The target is an SsgA family sporulation/cell division regulator from Nonomuraea.

Target sequence: MTTSTIKVTLTVAFADLPNQSMRVTAIFEPSDPYAVQFRFPTSPTWTFARNLLAEGLKSLAGGPVGEGDITIGPTEADDYVEIVLHPRSSKPTRLYARRDELGPFVAQAYKRVPDEREDDYIDWDGAWSALRRQTLDAGGGA

Starting nanobody, numbered sequentially along the chain: DVQLVESGGGLVQPGGSLRLSCAASESLPFPGYMAWYRQGPGEQRELVAVISYGGKAKYADSVKGRFTISRDNAKNMVYLLMSNLRPEDTAVYYCNRNNLEPWGQGTQVTVSS

In silico complex, binder last:
Amino acid sequence: MTTSTIKVTLTVAFADLPNQSMRVTAIFEPSDPYAVQFRFPTSPTWTFARNLLAEGLKSLAGGPVGEGDITIGPTEADDYVEIVLHPRSSKPTRLYARRDELGPFVAQAYKRVPDEREDDYIDWDGAWSALRRQTLDAGGGA
Amino acid sequence: DVQLVESGGGLVQPGGSLRLSCAASESLPFPGYMAWYRQGPGEQRELVAVISYGGKAKYADSVKGRFTISRDNAKNMVYLLMSNLRPEDTAVYYCNRNNLEPWGQGTQVTVSS
Repeated sequence: MTTSTIKVTLTVAFADLPNQSMRVTAIFEPSDPYAVQFRFPTSPTWTFARNLLAEGLKSLAGGPVGEGDITIGPTEADDYVEIVLHPRSSKPTRLYARRDELGPFVAQAYKRVPDEREDDYIDWDGAWSALRRQTLDAGGGA
Repeated sequence: DVQLVESGGGLVQPGGSLRLSCAASESLPFPGYMAWYRQGPGEQRELVAVISYGGKAKYADSVKGRFTISRDNAKNMVYLLMSNLRPEDTAVYYCNRNNLEPWGQGTQVTVSS
């Protein structure tokens, strides 16, 4: 399958620093079709389920959606989506991403790999080989 | 920084069954591949089963038809149901992910009459 990676730049702002936006690289790799990555300039890369992002973009009146350490939902203004990282921690991180940037990225990802067809894009031999090689690179248990 | 904790191992007779569980120290949903590995006495760790976020699975030939990998994405859990166990399945079992986390302590499975 010769499908290229989608990379776009998103403008995001942290709730704690509302006047300071940052540029984040959003990445969708068709061979890992369930995941989207946000690569931050100064923070670890975050990995999201792409269906979670799609649900959050659709849930304007239904409130936030989410699994585990991430929730995604609408804001009072229609031009942003709120992403909350570690919502159950004592100090959750709140991000605001522009809907007019995140929406097209998610749509492009689903155009590249359709919903319910993700498993057709998985390179199983490649995935198996990569996971097997991890036994050679791991330091073992503590 | 994610810690993986395996559980559910034990001593079982040949032909028996066990269900292993793998928990992550944080609840962050992981949309990548999750996997089970095993390491027998004096052997290298080997890949046993892989599961995608959507639930499609692949198995090592030695366990195909006897083991079933599954996952609960909301809980960030992965499981291995082992049936018709054989003495050669004796090993410490480990879980991991395609972005390689530090290995846990594993869970011992011993198949002996």

All structures and binding outcomes here were predicted from modeled complexes, and none was measured.

## Trial 1: Y33P and Y53N

In terms of predicted binding, Y33P with Y53N was a large step backward from the starting design, the first incumbent. The binder's Y33, in CDR1, had rested against target I122 and A127, and its Y53, in CDR2, against target Y34 and A49. The variant could not be placed reliably on the target. Removing both aromatic rings probably cost too much nonpolar surface.

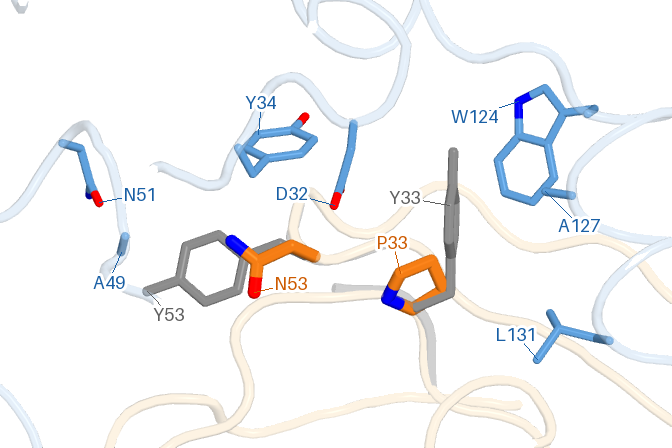
Y33P and Y53N laid onto the earlier design's pose, with old side chains gray, new ones orange and target residues, including Y34, A49 and A127, blue. In every panel, a dashed line is a polar contact in that particular model; only those that persist from model to model count as bonds in the text.

## Trial 2: G54V, N98Q and L100S

For this binder, G54V, N98Q and L100S together were predicted to hinder binding severely. In CDR2, V54 pressed more fully against target Y34. In CDR3, Q98 stayed as peripheral as the asparagine, while S100 traded leucine's packing against target Q134 for a backbone hydrogen bond. Binder N99 and W103 also engaged Q134, but hydrogen bonds from binder Y37 to Q134 and binder S52 to target D119 disappeared. These mixed changes did not explain so large a drop.

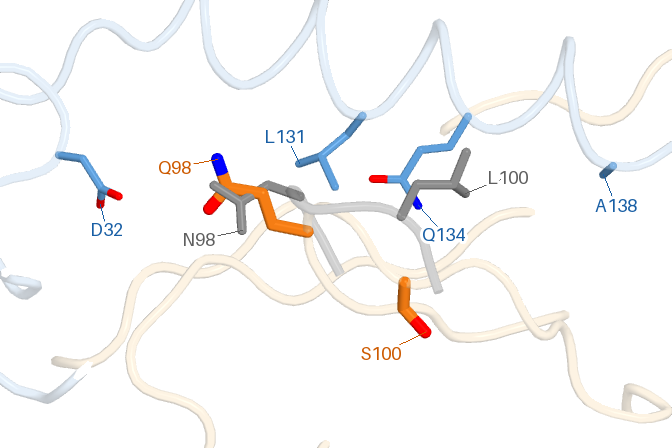
L100S and N98Q with target D32, L131, Q134 and A138.

## Trial 3: Y53H and L100I

Carrying Y53H and L100I, the binder was impaired in predicted binding relative to the incumbent. The smaller, more polar H53 kept target Y34 but lost A49, and I100 let go of target Q134. In CDR1, L28 lost target I70, and P31 lost target Y34 and A49. This thinning of nonpolar contact was a plausible cause.

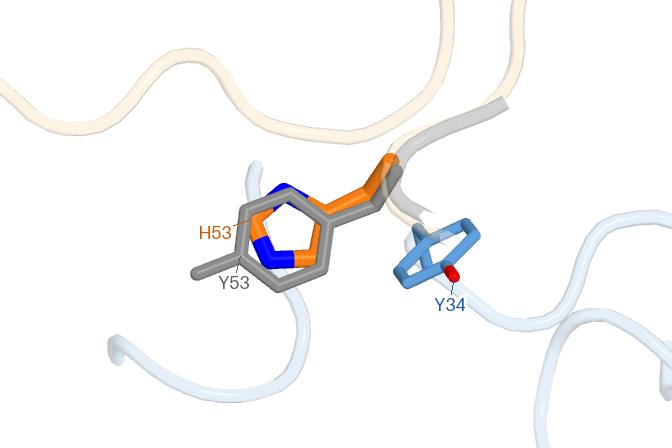
Y53H beside target Y34, with the old binder laid onto the new pose.

## Trial 4: L28H, Y33I and Y53N

The combination of L28H, Y33I and Y53N was a predicted step backward. Binder L28 had lain against target W46, D69 and I70, with a backbone hydrogen bond to D69; histidine only grazed target E67. I33 merely brushed target A127 and L131, and N53 retained only target Y34. The pose shifted, and binder P31 lost target A35 and T47. Isoleucine, though hydrophobic, seemed to lack the reach of a ring at position 33.

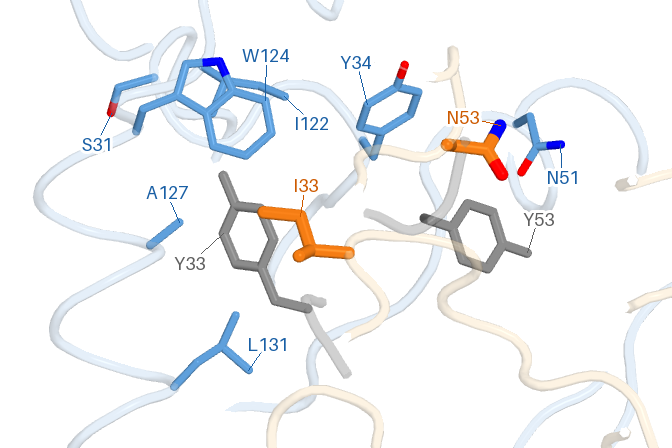
Y33I and Y53N with target Y34, I122, A127 and L131.

## Trial 5: V50Y and Y59V

The CDR2 swaps V50Y and Y59V were predicted to hinder binding greatly. Binder V50 had nestled against W124, W128 and L131 on a target helix, whereas Y59 only skimmed W128. No dependable binding arrangement emerged. Crowding by tyrosine in a space suited to valine was a likely reason, although Y59V could have contributed.

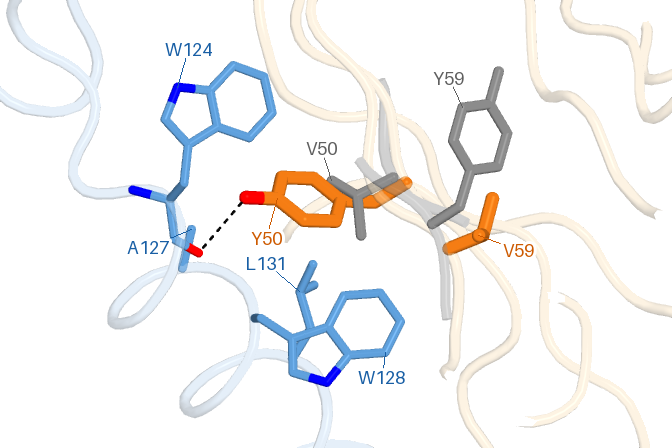
V50Y and Y59V with target W124, A127, W128 and L131.

## Trial 6: Y33Q and S52R

With Y33Q and S52R, the binder was severely impaired in modeled binding. Its S52, in CDR2, had hydrogen-bonded to target D119 and sat against W124. Arginine might have paired with that aspartate, but the model found no convincing complex. Its bulk may have interfered, as may the loss of the ring that had met target I122 and A127.

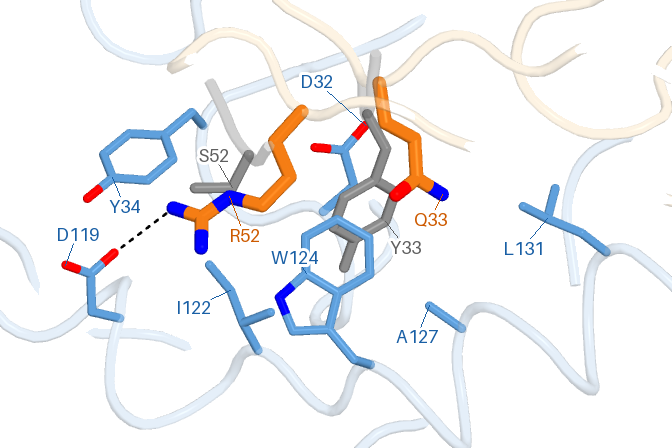
S52R and Y33Q with target D119, I122, W124 and A127.

## Trial 7: Y33F and L100G

In terms of predicted binding, Y33F with L100G was an improvement over the incumbent. F33 kept target I122 and A127 and added W124, suggesting that a ring without a hydroxyl suited this nonpolar patch. G100 replaced side-chain packing against target Q134 with a backbone hydrogen bond, and binder N98 settled against target L131. Neither swap was tested alone, and both entered the new incumbent.

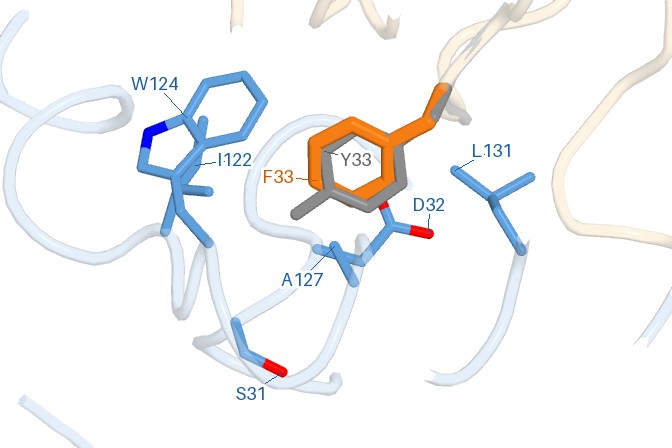
Y33F with target I122, W124, A127 and L131.

## Trial 8: G32H and F33N

For this binder, G32H with F33N was expected to hinder binding badly. Its G32, in CDR1, had lightly touched target D32, while histidine made no lasting contact. N33 gave up the ring's packing against target I122, W124 and A127, and only skirted A127 and L131. A short polar amide was presumably a poor cover for that hydrophobic surface.

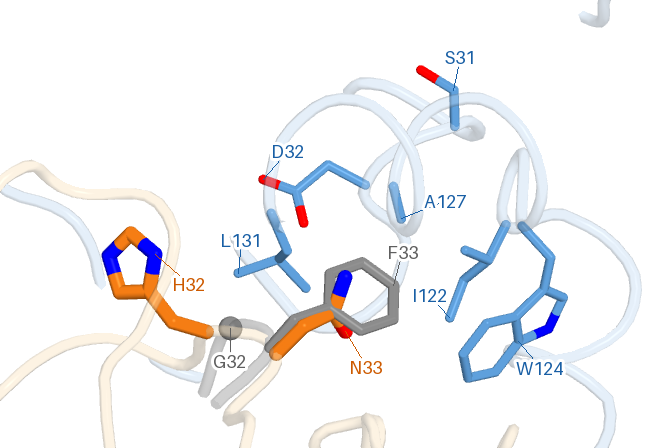
F33N and G32H with target D32, I122, W124 and A127.

## Trial 9: F33G, Y53K and N96Q

Carrying F33G, Y53K and N96Q, the binder fell far below the incumbent in predicted binding. G33 had no side chain to fill the ring's place. K53 still met target Y34 but lacked the hydrogen bond that Y53 made to target E67 in the incumbent. In CDR3, Q96 lost a faint contact with target Q134, and R97 lost its backbone hydrogen bond there. A new one from the binder's G54 backbone to target Y34 apparently could not compensate.

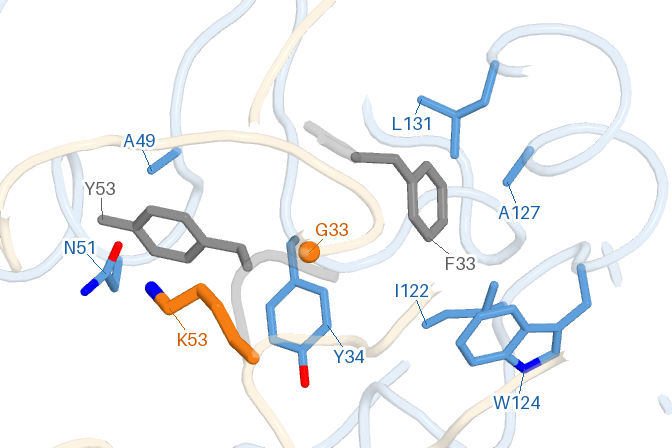
Y53K and F33G with target Y34, A49, I122 and W124.

## Trial 10: K56L and A57M

The CDR2 swaps K56L and A57M were a step backward in computed binding. L56 lay against target D119 and W124, just as the lysine had. M57 reached the edge of W124, whereas the alanine had made no consistent contact. These similar contacts left the decline unexplained.

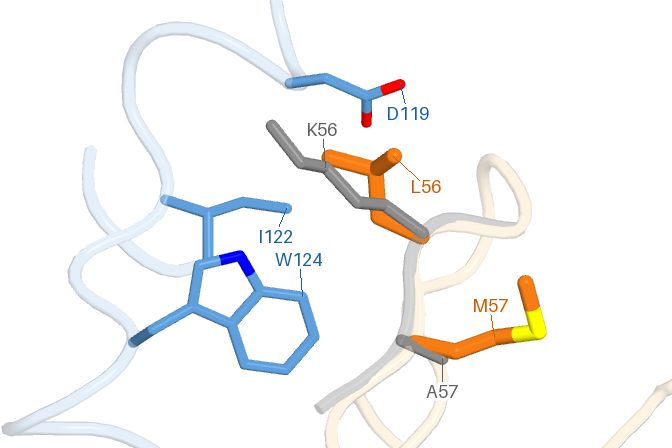
K56L and A57M with target D119, I122 and W124.

## Trial 11: Y53L, K56P and K58R

Together, Y53L, K56P and K58R were predicted to help binding. L53 gave up the hydrogen bond to target E67 but fitted against target Y34, A35 and A49. P56 kept target W124 and exchanged D119 for Y34 and I122. R58 stayed against target W124 and W128, without the lysine's salt bridge to D125. Binder P29 gained target W46, while P31 lost target Y34, A35 and T47.

Broader nonpolar packing by CDR2 may have outweighed the lost polar interactions. Credit could not be divided among the swaps, and all three passed into the incumbent.

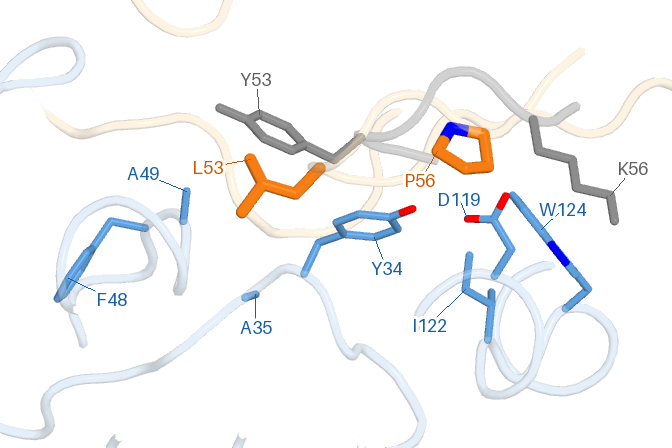
Y53L and K56P with target Y34, A35, A49, I122 and W124.

## Trial 12: S52N and G100L

With S52N and G100L, the binder was improved in predicted binding. By now S52 was only loosely touching target Y34, I122 and W124. The slightly longer asparagine hydrogen-bonded to target D32 and leaned against I122, a plausible source of the gain. The restored L100 only grazed target Q134, and binder N99 took over the backbone hydrogen bond to it.

Binder P29 also gained target I70, while L53 lost target A35 and P56 lost target Y34. This variant, with both swaps, became the incumbent.

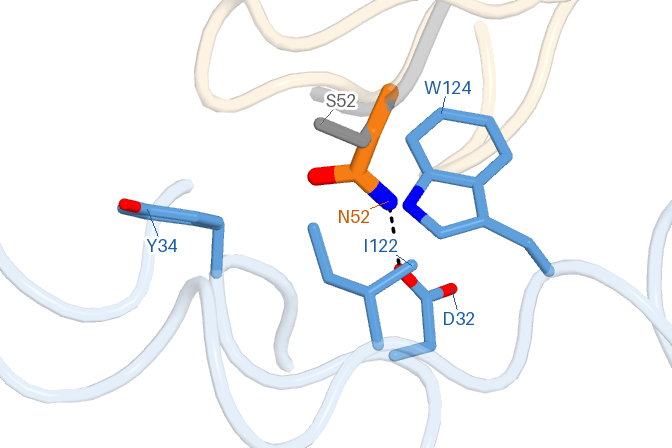
S52N with target D32, Y34, I122 and W124.

## Trial 13: P29V and N99E

In terms of modeled binding, P29V with N99E was a step back from the incumbent. V29 kept target W46 but exchanged I70 for T47 and F48. Its neighbor L28 lost target P44 and gained a backbone hydrogen bond to target D69. E99 lost the backbone hydrogen bond to target Q134, and binder W103 lost target A138. Proline may have held CDR1 in a useful shape, or the looser grip on the helix may have mattered more.

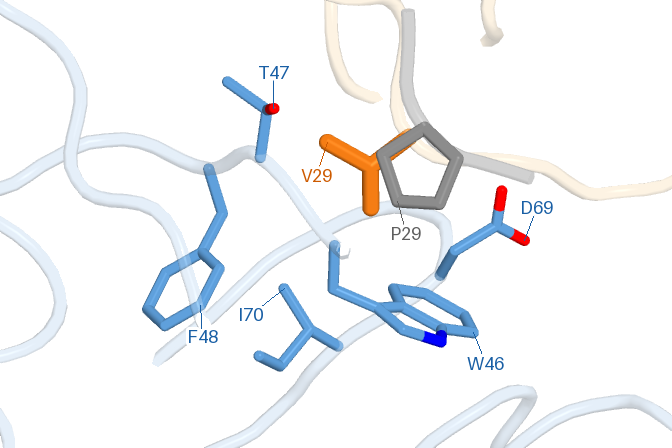
P29V with target W46, T47, F48, D69 and I70.

## Trial 14: G32T and N98K

For this binder, G32T with N98K was predicted to hinder binding. T32 turned a glancing contact with target D32 into close packing and a hydrogen bond, and K98 firmed up contact with target A130. Binder L53 and P56 also gained contacts. However, binder F33 lost the packing against D32 that it had in the incumbent, N52 lost its hydrogen bond to D32, and L28 lost target P44. Threonine seemed to compete for a partner that was already engaged.

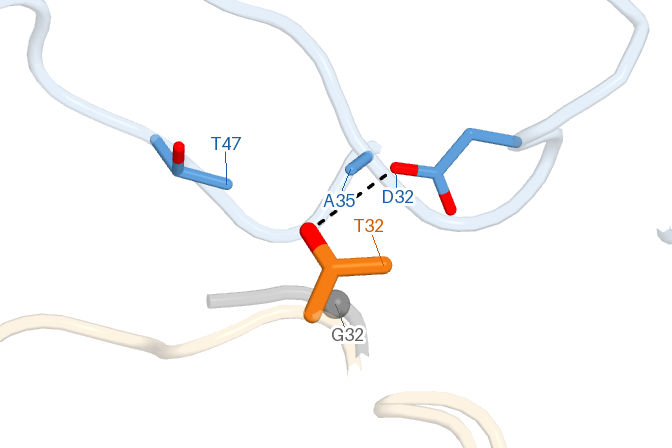
G32T with target D32, A35 and T47.

## Trial 15: F33L and V50L

Carrying F33L and V50L, the binder was greatly impaired in predicted binding. L50 met the same target residues as valine: W124, W128 and L131. L33, however, only brushed target A127 and L131, leaving D32, I122 and W124. Binder P56 regained target Y34, but P29 lost target W46 and I70, and S27 lost its backbone hydrogen bond to target H86. Leucine again suggested that hydrophobicity could not replace a flat ring at position 33, though extra bulk at 50 may also have hurt.

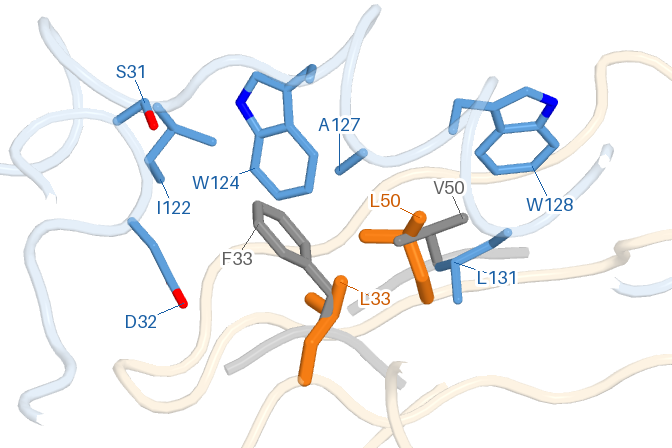
V50L and F33L with target I122, W124, A127, W128 and L131.

## Trial 16: F33Q and R58L

The pair F33Q and R58L was a large step backward in predicted binding. The swaps removed the ring that met target D32, I122, W124 and A127, and the long side chain lying along target W124 and W128. The variant had no trustworthy placement, probably because both changes disturbed packing around W124.

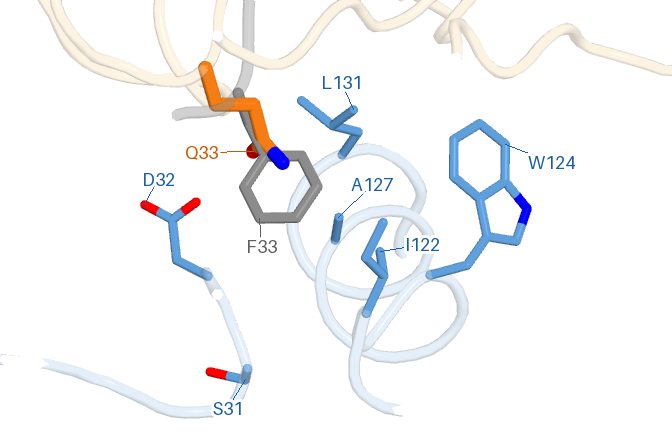
F33Q with target D32, I122, W124 and A127.

## What the target wants

The best design came from trial 12 and differed from the start by Y33F, S52N, Y53L, K56P and K58R. Its predicted binding was far better, and its interface was modeled with confidence.

Final sequence: DVQLVESGGGLVQPGGSLRLSCAASESLPFPGFMAWYRQGPGEQRELVAVINLGGPARYADSVKGRFTISRDNAKNMVYLLMSNLRPEDTAVYYCNRNNLEPWGQGTQVTVSS

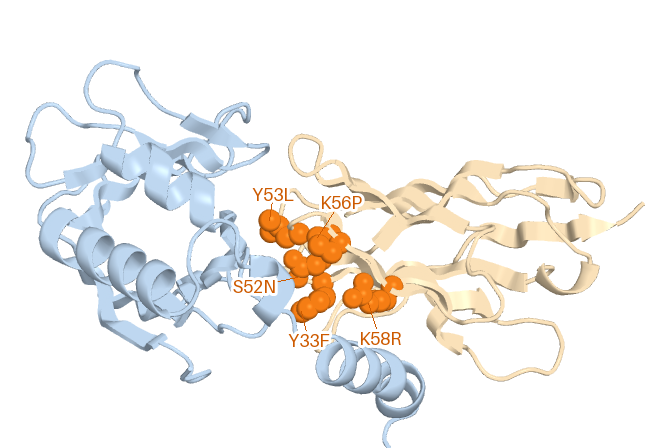
The final complex, with the target pale blue, the binder pale orange and side chains that differ from the start as orange spheres.

The predictions favored broad, largely nonpolar coverage of the target helix bearing W124, A127, W128 and L131. Binder F33 and V50 sat there, flanked by P56 and the long R58, with framework Y37, R45, L47 and A60 extending the contact toward target T135. Around this core, the favored design placed a modest polar side chain, N52, at target D32 and a hydrophobic one, L53, at target Y34 and A49. Binder L28 and P29 covered target P44, W46 and I70. CDR3 held target Q134 through the backbones of R97 and N99, with framework W103 alongside.

The clearest preference was for an aromatic ring at binder position 33, since every variant without one fared worse. The predictions also leaned against larger residues at 32 and 50, arginine at 52, and polar or charged replacements at 53. All these swaps came with others, so each preference remained an inference.